# Mutations in a nanobody designed against a KTSC domain-containing protein

The target was a KTSC domain-containing protein, possibly represented here by a single domain. Its site comprised helical residues (including H39, V40, R43, Y53, R56 and A57), the strand residue R34 and neighboring loops (including P37, P48, I61 and Y62). All structures and binding effects below were predicted computationally, not measured.

Target sequence: MERTAVRSSHVRSVGYAGGILEVEFHNGSVYQYRGVPVHVYTRLVSAPSKGTYLDRAVKGIYAYSRVR

Starting nanobody (VHH): QVQLQESGGGLVQAGGSLRLSCAASGSTSSIDVTGWYRQAPGKEREFVAGILNTGILEYADSVKGRFTISRDNAKNTVYLQMNSLKPEDTAVYYCAVYVLDDDDDDDDGGDVYIYWGQGTQVTVSS

Backbone model:
Amino acid sequence: MERTAVRSSHVRSVGYAGGILEVEFHNGSVYQYRGVPVHVYTRLVSAPSKGTYLDRAVKGIYAYSRVR
Amino acid sequence: QVQLQESGGGLVQAGGSLRLSCAASGSTSSIDVTGWYRQAPGKEREFVAGILNTGILEYADSVKGRFTISRDNAKNTVYLQMNSLKPEDTAVYYCAVYVLDDDDDDDDGGDVYIYWGQGTQVTVSS
Repeated sequence: MERTAVRSSHVRSVGYAGGILEVEFHNGSVYQYRGVPVHVYTRLVSAPSKGTYLDRAVKGIYAYSRVR
Repeated sequence: QVQLQESGGGLVQAGGSLRLSCAASGSTSSIDVTGWYRQAPGKEREFVAGILNTGILEYADSVKGRFTISRDNAKNTVYLQMNSLKPEDTAVYYCAVYVLDDDDDDDDGGDVYIYWGQGTQVTVSS
């Protein structure tokens, strides 16, 4: 999946395709969140704190897998 | 704080229709997105439909063309019209809202919160 670099102390890049949100963190880990609507991706990209947005609006809501 | 009350669930035969309601109360002016989610026993929760404060609508592929989300701002209520129901639509349906609260603890530069309803059962028999 192609990802776009973002400005964040925790998140290196984010990508979205076909309802899957992929997040790369600066520590090298990569997570895929499934069944994510487009508006969640859009709000994450524009969020002032992408780490806080993930913790509050993505984690615990959508199933996920660590892929790296 | 926002409180959500779902209603409109029940038992219906395949091919039938139901309309779910999600009435919001409390600090509703900061609601950014209202969405419907569902969870069947033994399955992961899945997004069904959402309506943004801008009026943009979003649907899961599995319900496109059968379900319609709409909003009545005067009543602070969001509806999910479910047509052509199938047994695989059987689940507990949850209403959720994303709230942007710029007046809270501003260390994060714009907080987001999610509030959930208690859920309403939809059962579609074949």

Numbering is sequential along each chain, not by an antibody scheme. Every mutation was made in the binder, on the parent sequence, meaning the best design up to that point.

## 1. D32→Y, L52→F and D108→Q

Following these mutations, the binder was predicted to bind far more weakly than the parent sequence. In the parent, D32 (CDR1) formed a salt bridge with target R43, L52 (CDR2) packed against target H39, and D108 (CDR3) only grazed the target. The variant could not be placed reliably; lost charge pairing or added aromatic bulk may have been responsible.

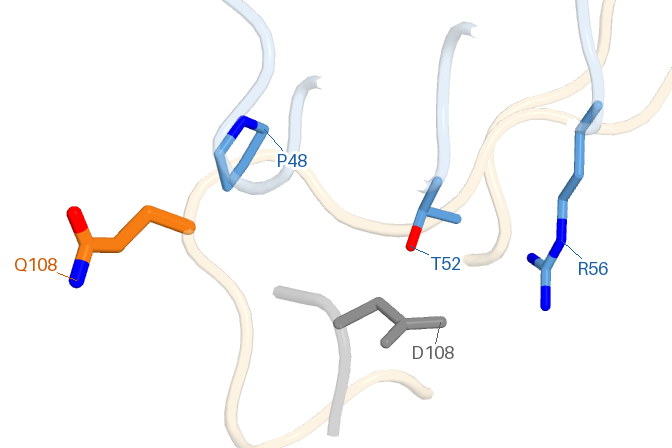
D108→Q near target P48, T52 and R56, overlaid on the parent's pose, with the old side chain gray, the new one orange and target residues blue. Only one of the repeated predictions is pictured each time, with dashes for its possible hydrogen bonds; the discussion ignores those that don't recur across predictions.

## 2. V33→L and Y98→I

This variant was a far weaker predicted binder, with no dependable pose. V33 (CDR1) had rested on target H39. Y98 (CDR3) had packed against target V40 and A57 and hydrogen-bonded to Y62 and the A57 backbone, bonds that an isoleucine side chain cannot make.

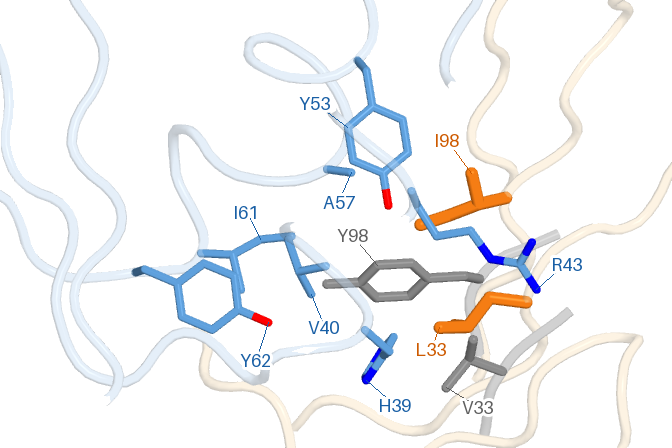
Y98→I and V33→L with target H39, V40, A57 and Y62.

## 3. Y98→W, G109→S and V112→G

These CDR3 mutations sent predicted binding down and left the pose uncertain. Tryptophan replaced the tyrosine's hydroxyl-bearing ring with a larger one, while glycine removed the side chain that had packed on target Y53. Either might have mattered; G109 had merely brushed target P48.

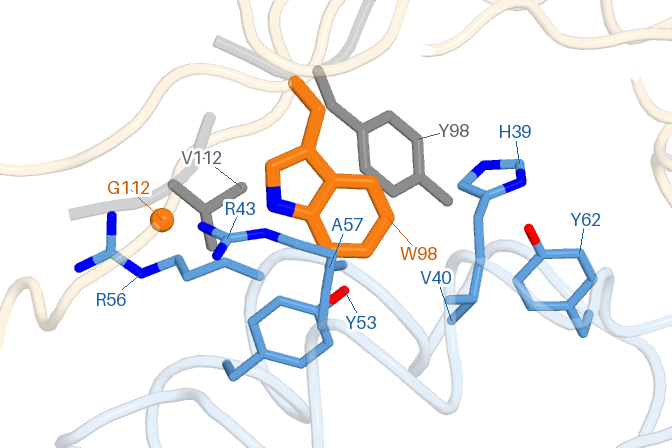
Y98→W and V112→G with target V40, Y53, A57 and Y62.

## 4. L52→F, Y98→D and D108→G

This combination was highly unfavorable for predicted binding, and no reliable complex emerged. Aspartate was perhaps too short to replace the contacts of Y98, but phenylalanine might also have crowded target H39. D108 had little contact to lose.

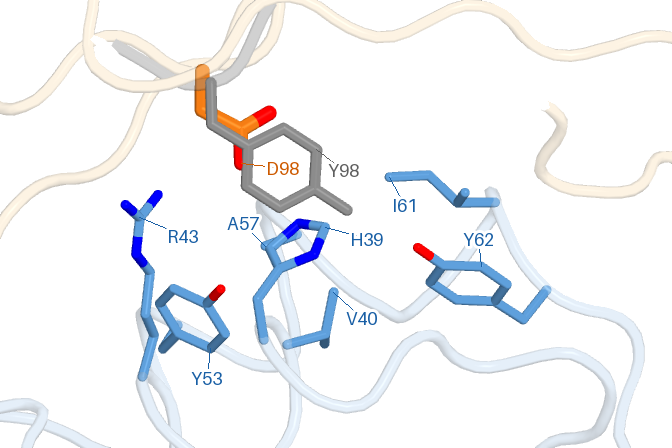
Y98→D with target H39, V40, A57 and Y62.

## 5. D32→E and E58→V

In summary, this pair was a large predicted setback, yielding no trustworthy pose. E58 (CDR2) had packed on target P37 and V38 and hydrogen-bonded to H39 and the V38–H39 backbone. Valine offers no side-chain acceptor, a more drastic chemical change than lengthening the acid at position 32.

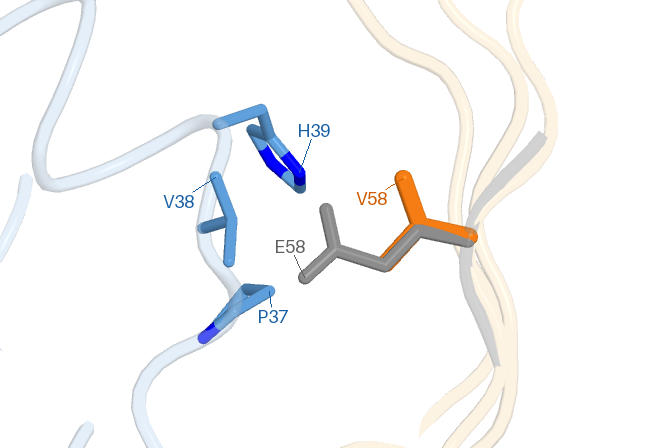
E58→V, overlaid on the parent's pose, with target P37, V38 and H39.

## 6. L52→V, Y98→H and Y113→F

When modeled, these mutations appeared to enhance binding, and all were carried forward. V52 still packed on target H39, and F113 (CDR3) kept an aromatic ring against target R56. H98 gave up the tyrosine's hydrogen bonds and only lightly touched target H39, V40 and Y53. The contacts did not explain the gain, but suggested that those bonds were dispensable.

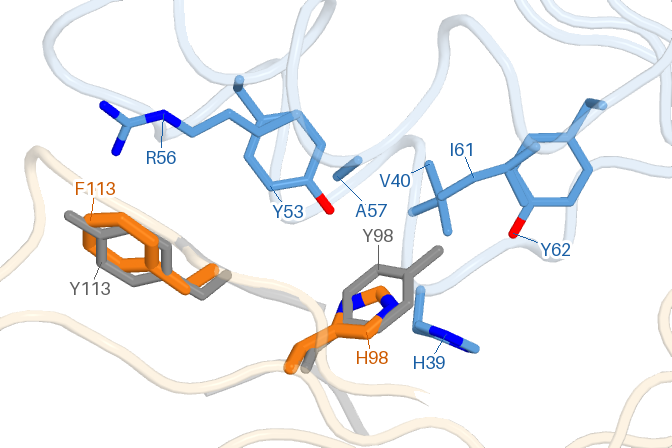
Y98→H and Y113→F with target H39, V40, Y53 and R56.

## 7. D32→P, G110→A and F113→I

Following these mutations, predicted binding was far weaker and the pose was unresolved. Proline removed the charge paired with target R43 and would constrain CDR1. Alanine added bulk near target P48, and isoleucine replaced the ring lying on target R56. Their effects could not be separated.

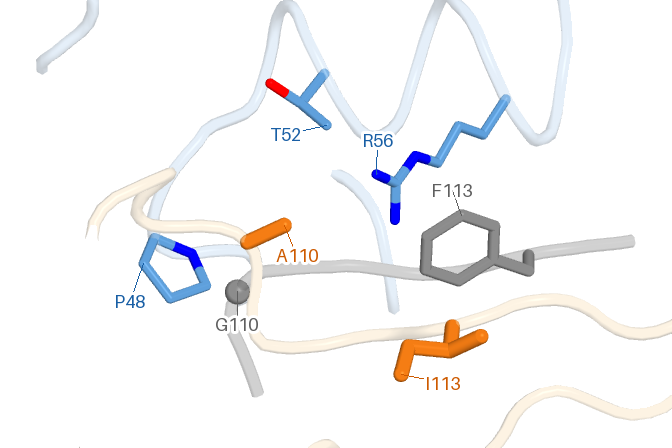
G110→A and F113→I with target P48, T52 and R56.

## 8. G109→A and F113→L

This variant was predicted to bind about as well as the parent sequence, which was retained. The methyl group of A109 packed on target P48, whereas L113 kept only marginal contact with target R56. A small gain may have offset a small loss.

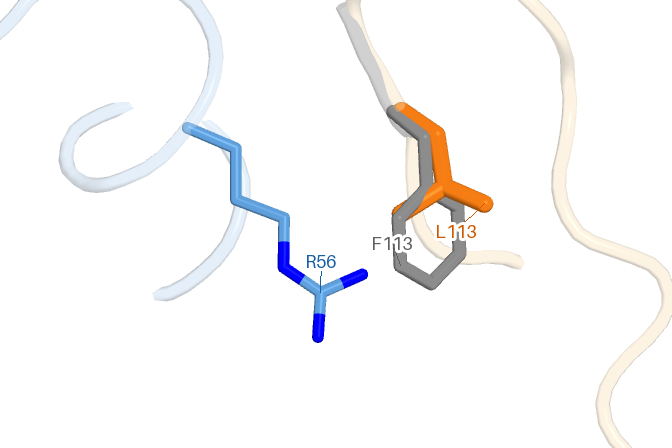
F113→L with target R56.

## 9. D32→H and E58→Y

With this pair, predicted binding was sharply down, and no pose was credible. The mutations removed both the acid facing target R43 and the acid bonded to the V38–H39 segment. Neither ring would be expected to reproduce a carboxylate's interactions.

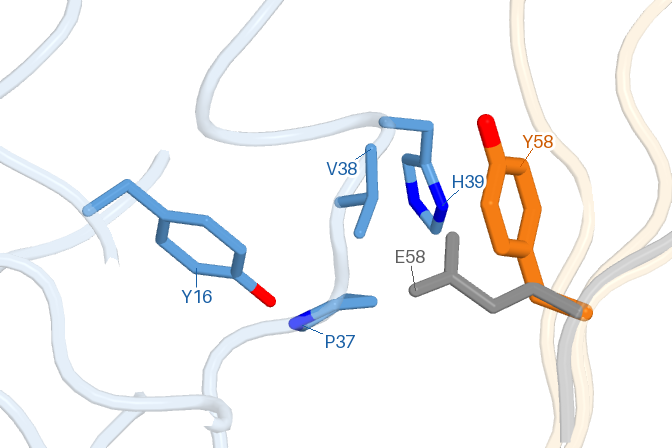
E58→Y, overlaid on the parent's pose, with target Y16, P37, V38 and H39.

## 10. E58→Y and G109→S

These mutations were strongly unfavorable for predicted binding. The pose was again uncertain, this time with binder D32 intact. Because G109 was peripheral, losing the hydrogen bonds of E58 seemed the likelier cause, although serine was never tested alone.

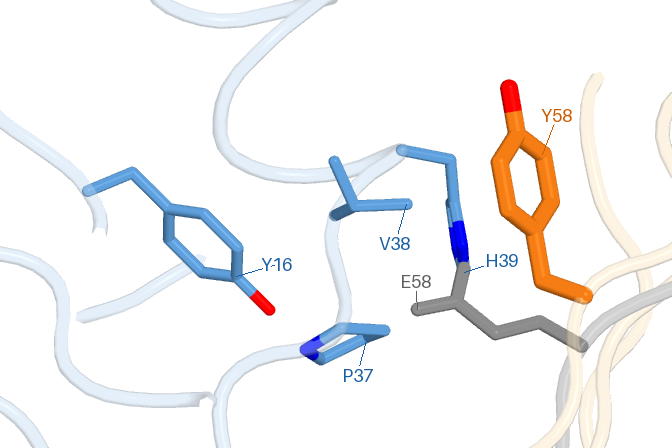
E58→Y with target Y16, P37, V38 and H39.

## 11. V52→L and H98→E

The predicted result was a large improvement, and this variant became the parent sequence. The restored L52 packed on target H39, as valine had. E98 both packed against and hydrogen-bonded to H39, which H98 had only skimmed. Glutamate may have had the reach that aspartate lacked in variant 4, though neither was tested alone.

Nearby, binder E58 traded its contacts with target P37 and the V38 backbone for packing on H39. Binder F47 left H39, and V112 gained packing on target R56.

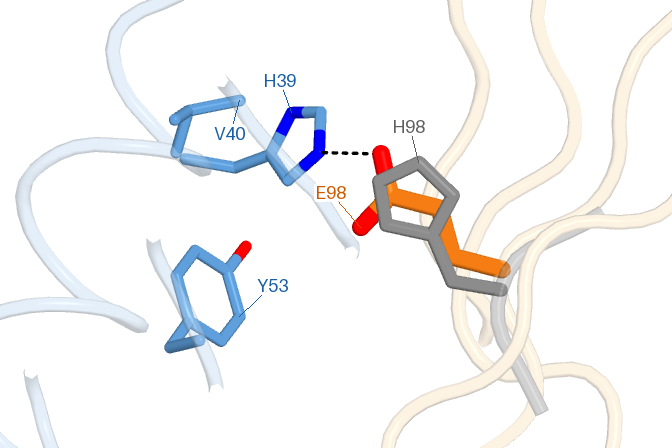
H98→E with target H39, V40 and Y53.

## 12. V33→T and G109→D

In the model, this pair appeared to impair binding. T33 stayed on target H39 and added a hydrogen bond to R43, D109 made a backbone hydrogen bond to target T52, and binder E58 regained the V38 backbone. These additions did not account for the decline; the cost of stripping water from new polar groups may have outweighed them.

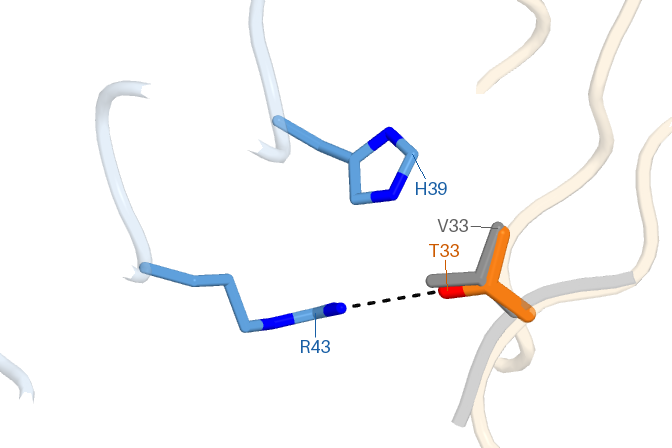
V33→T with target H39 and R43.

## 13. T54→D, E98→Y and F113→Y

After these mutations, the binder was expected to bind far more weakly. Position 54 (CDR2) had no stable target contact before or after. Y98 returned to target V40, A57 and Y62, abandoning the hydrogen bond to H39. Y113 hydrogen-bonded to target R56, but binder V112 lost its packing and backbone bond there. Despite added packing by binder F47 and D111, the result suggested that position 98 served better when directed at H39.

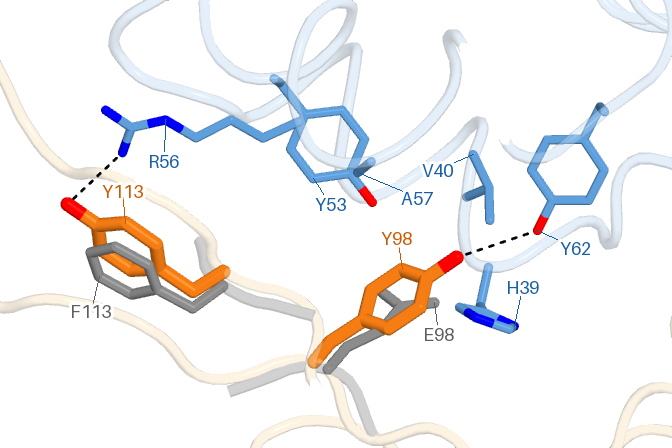
E98→Y and F113→Y with target H39, V40, R56, A57 and Y62.

## 14. D32→E and I114→K

This variant was a much weaker predicted binder than the parent sequence. E32 preserved the salt bridge with target R43. I114 (CDR3) had by then settled on target A57; K114 lay against I61 instead, and binder E98 lost its packing on H39. Lysine plausibly suited this nonpolar patch near target R56 poorly, although the longer acid may also have contributed.

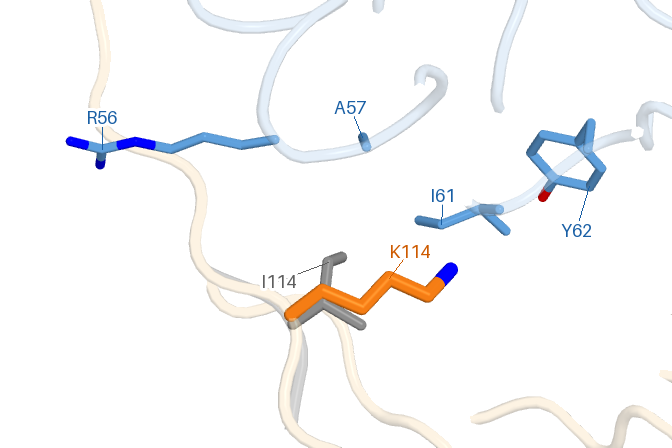
I114→K with target R56, A57, I61 and Y62.

## 15. T54→S and I114→V

With these mutations, predicted binding went up, and both were kept. S54, like threonine, made no lasting target contact. V114 packed on both target A57 and I61, where isoleucine had engaged A57 alone. The smaller hydrophobic side chain probably fitted better, though an indirect effect of serine remained possible.

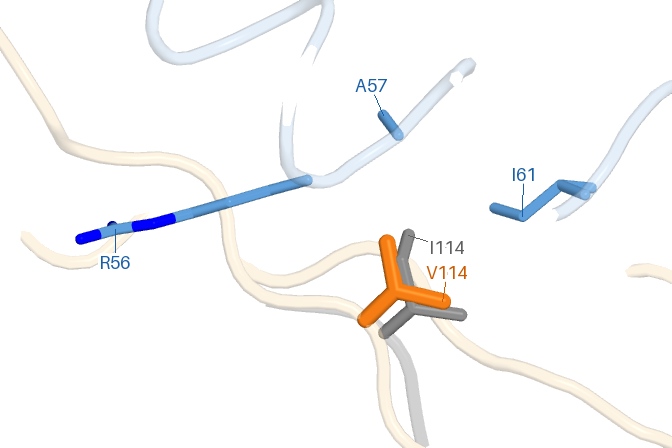
I114→V with target R56, A57 and I61.

## 16. E58→D and V114→S

This pair was very unfavorable for predicted binding and gave no reliable pose. Aspartate kept the charge of E58 but may have fallen short of target H39, while serine exchanged the nonpolar surface facing target A57 and I61 for a hydroxyl.

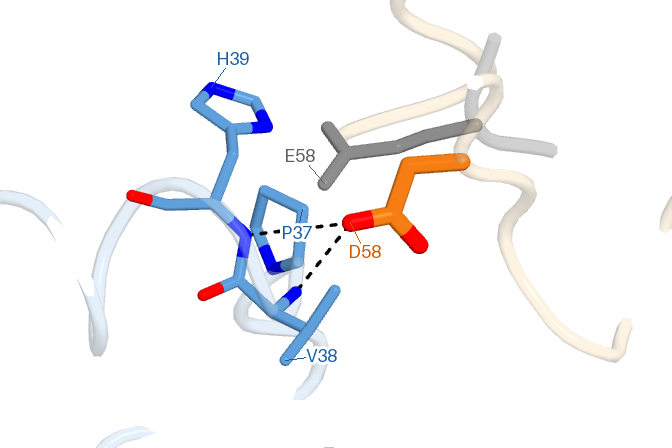
E58→D with target P37, V38 and H39.

## The final design and the target's preferences

Variant 15 was the best design overall. It differed from the start by T54→S, Y98→E, Y113→F and I114→V, and was predicted to bind far better, with a confidently modeled interface.

Final nanobody: QVQLQESGGGLVQAGGSLRLSCAASGSTSSIDVTGWYRQAPGKEREFVAGILNSGILEYADSVKGRFTISRDNAKNTVYLQMNSLKPEDTAVYYCAVEVLDDDDDDDDGGDVFVYWGQGTQVTVSS

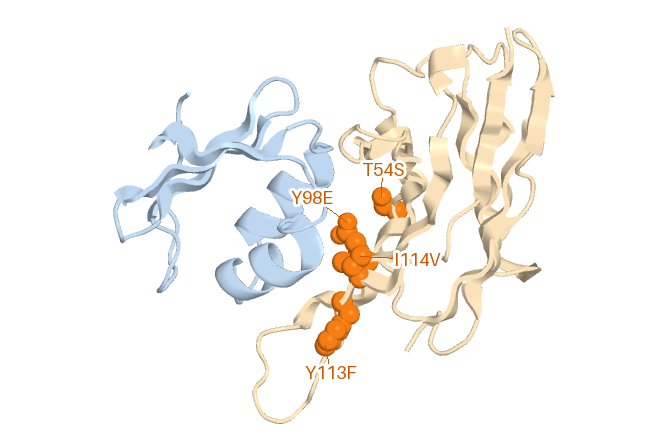
The whole final complex, with the target pale blue, the binder pale orange and side chains differing from the start as orange spheres.

The predictions favored surrounding target H39 with hydrogen-bonding glutamates at binder positions 58 and 98 and aliphatic side chains at 33 and 52. They also favored acids opposite the target's arginines: D32 with R43, E44 with R34 and D111 with R56. In CDR3, V112 covered target Y53, R56 and A57, F113 lay on R56 (leucine was tolerated alongside A109), and the compact V114 bridged A57 and I61. Framework residues Y37, F47 and W116 covered target P37, I61 and Y62, but they, like E44 and D111, were never varied.

Because mutations always came in groups, individual preferences remained inferences. The predictions argued against replacing D32 or E58, even with the other acid, and against phenylalanine at 52, aspartate or large aromatics at 98, and polar or charged residues at 114. Overall, they favored side chains of suitable length and polarity over simply adding hydrogen bonds.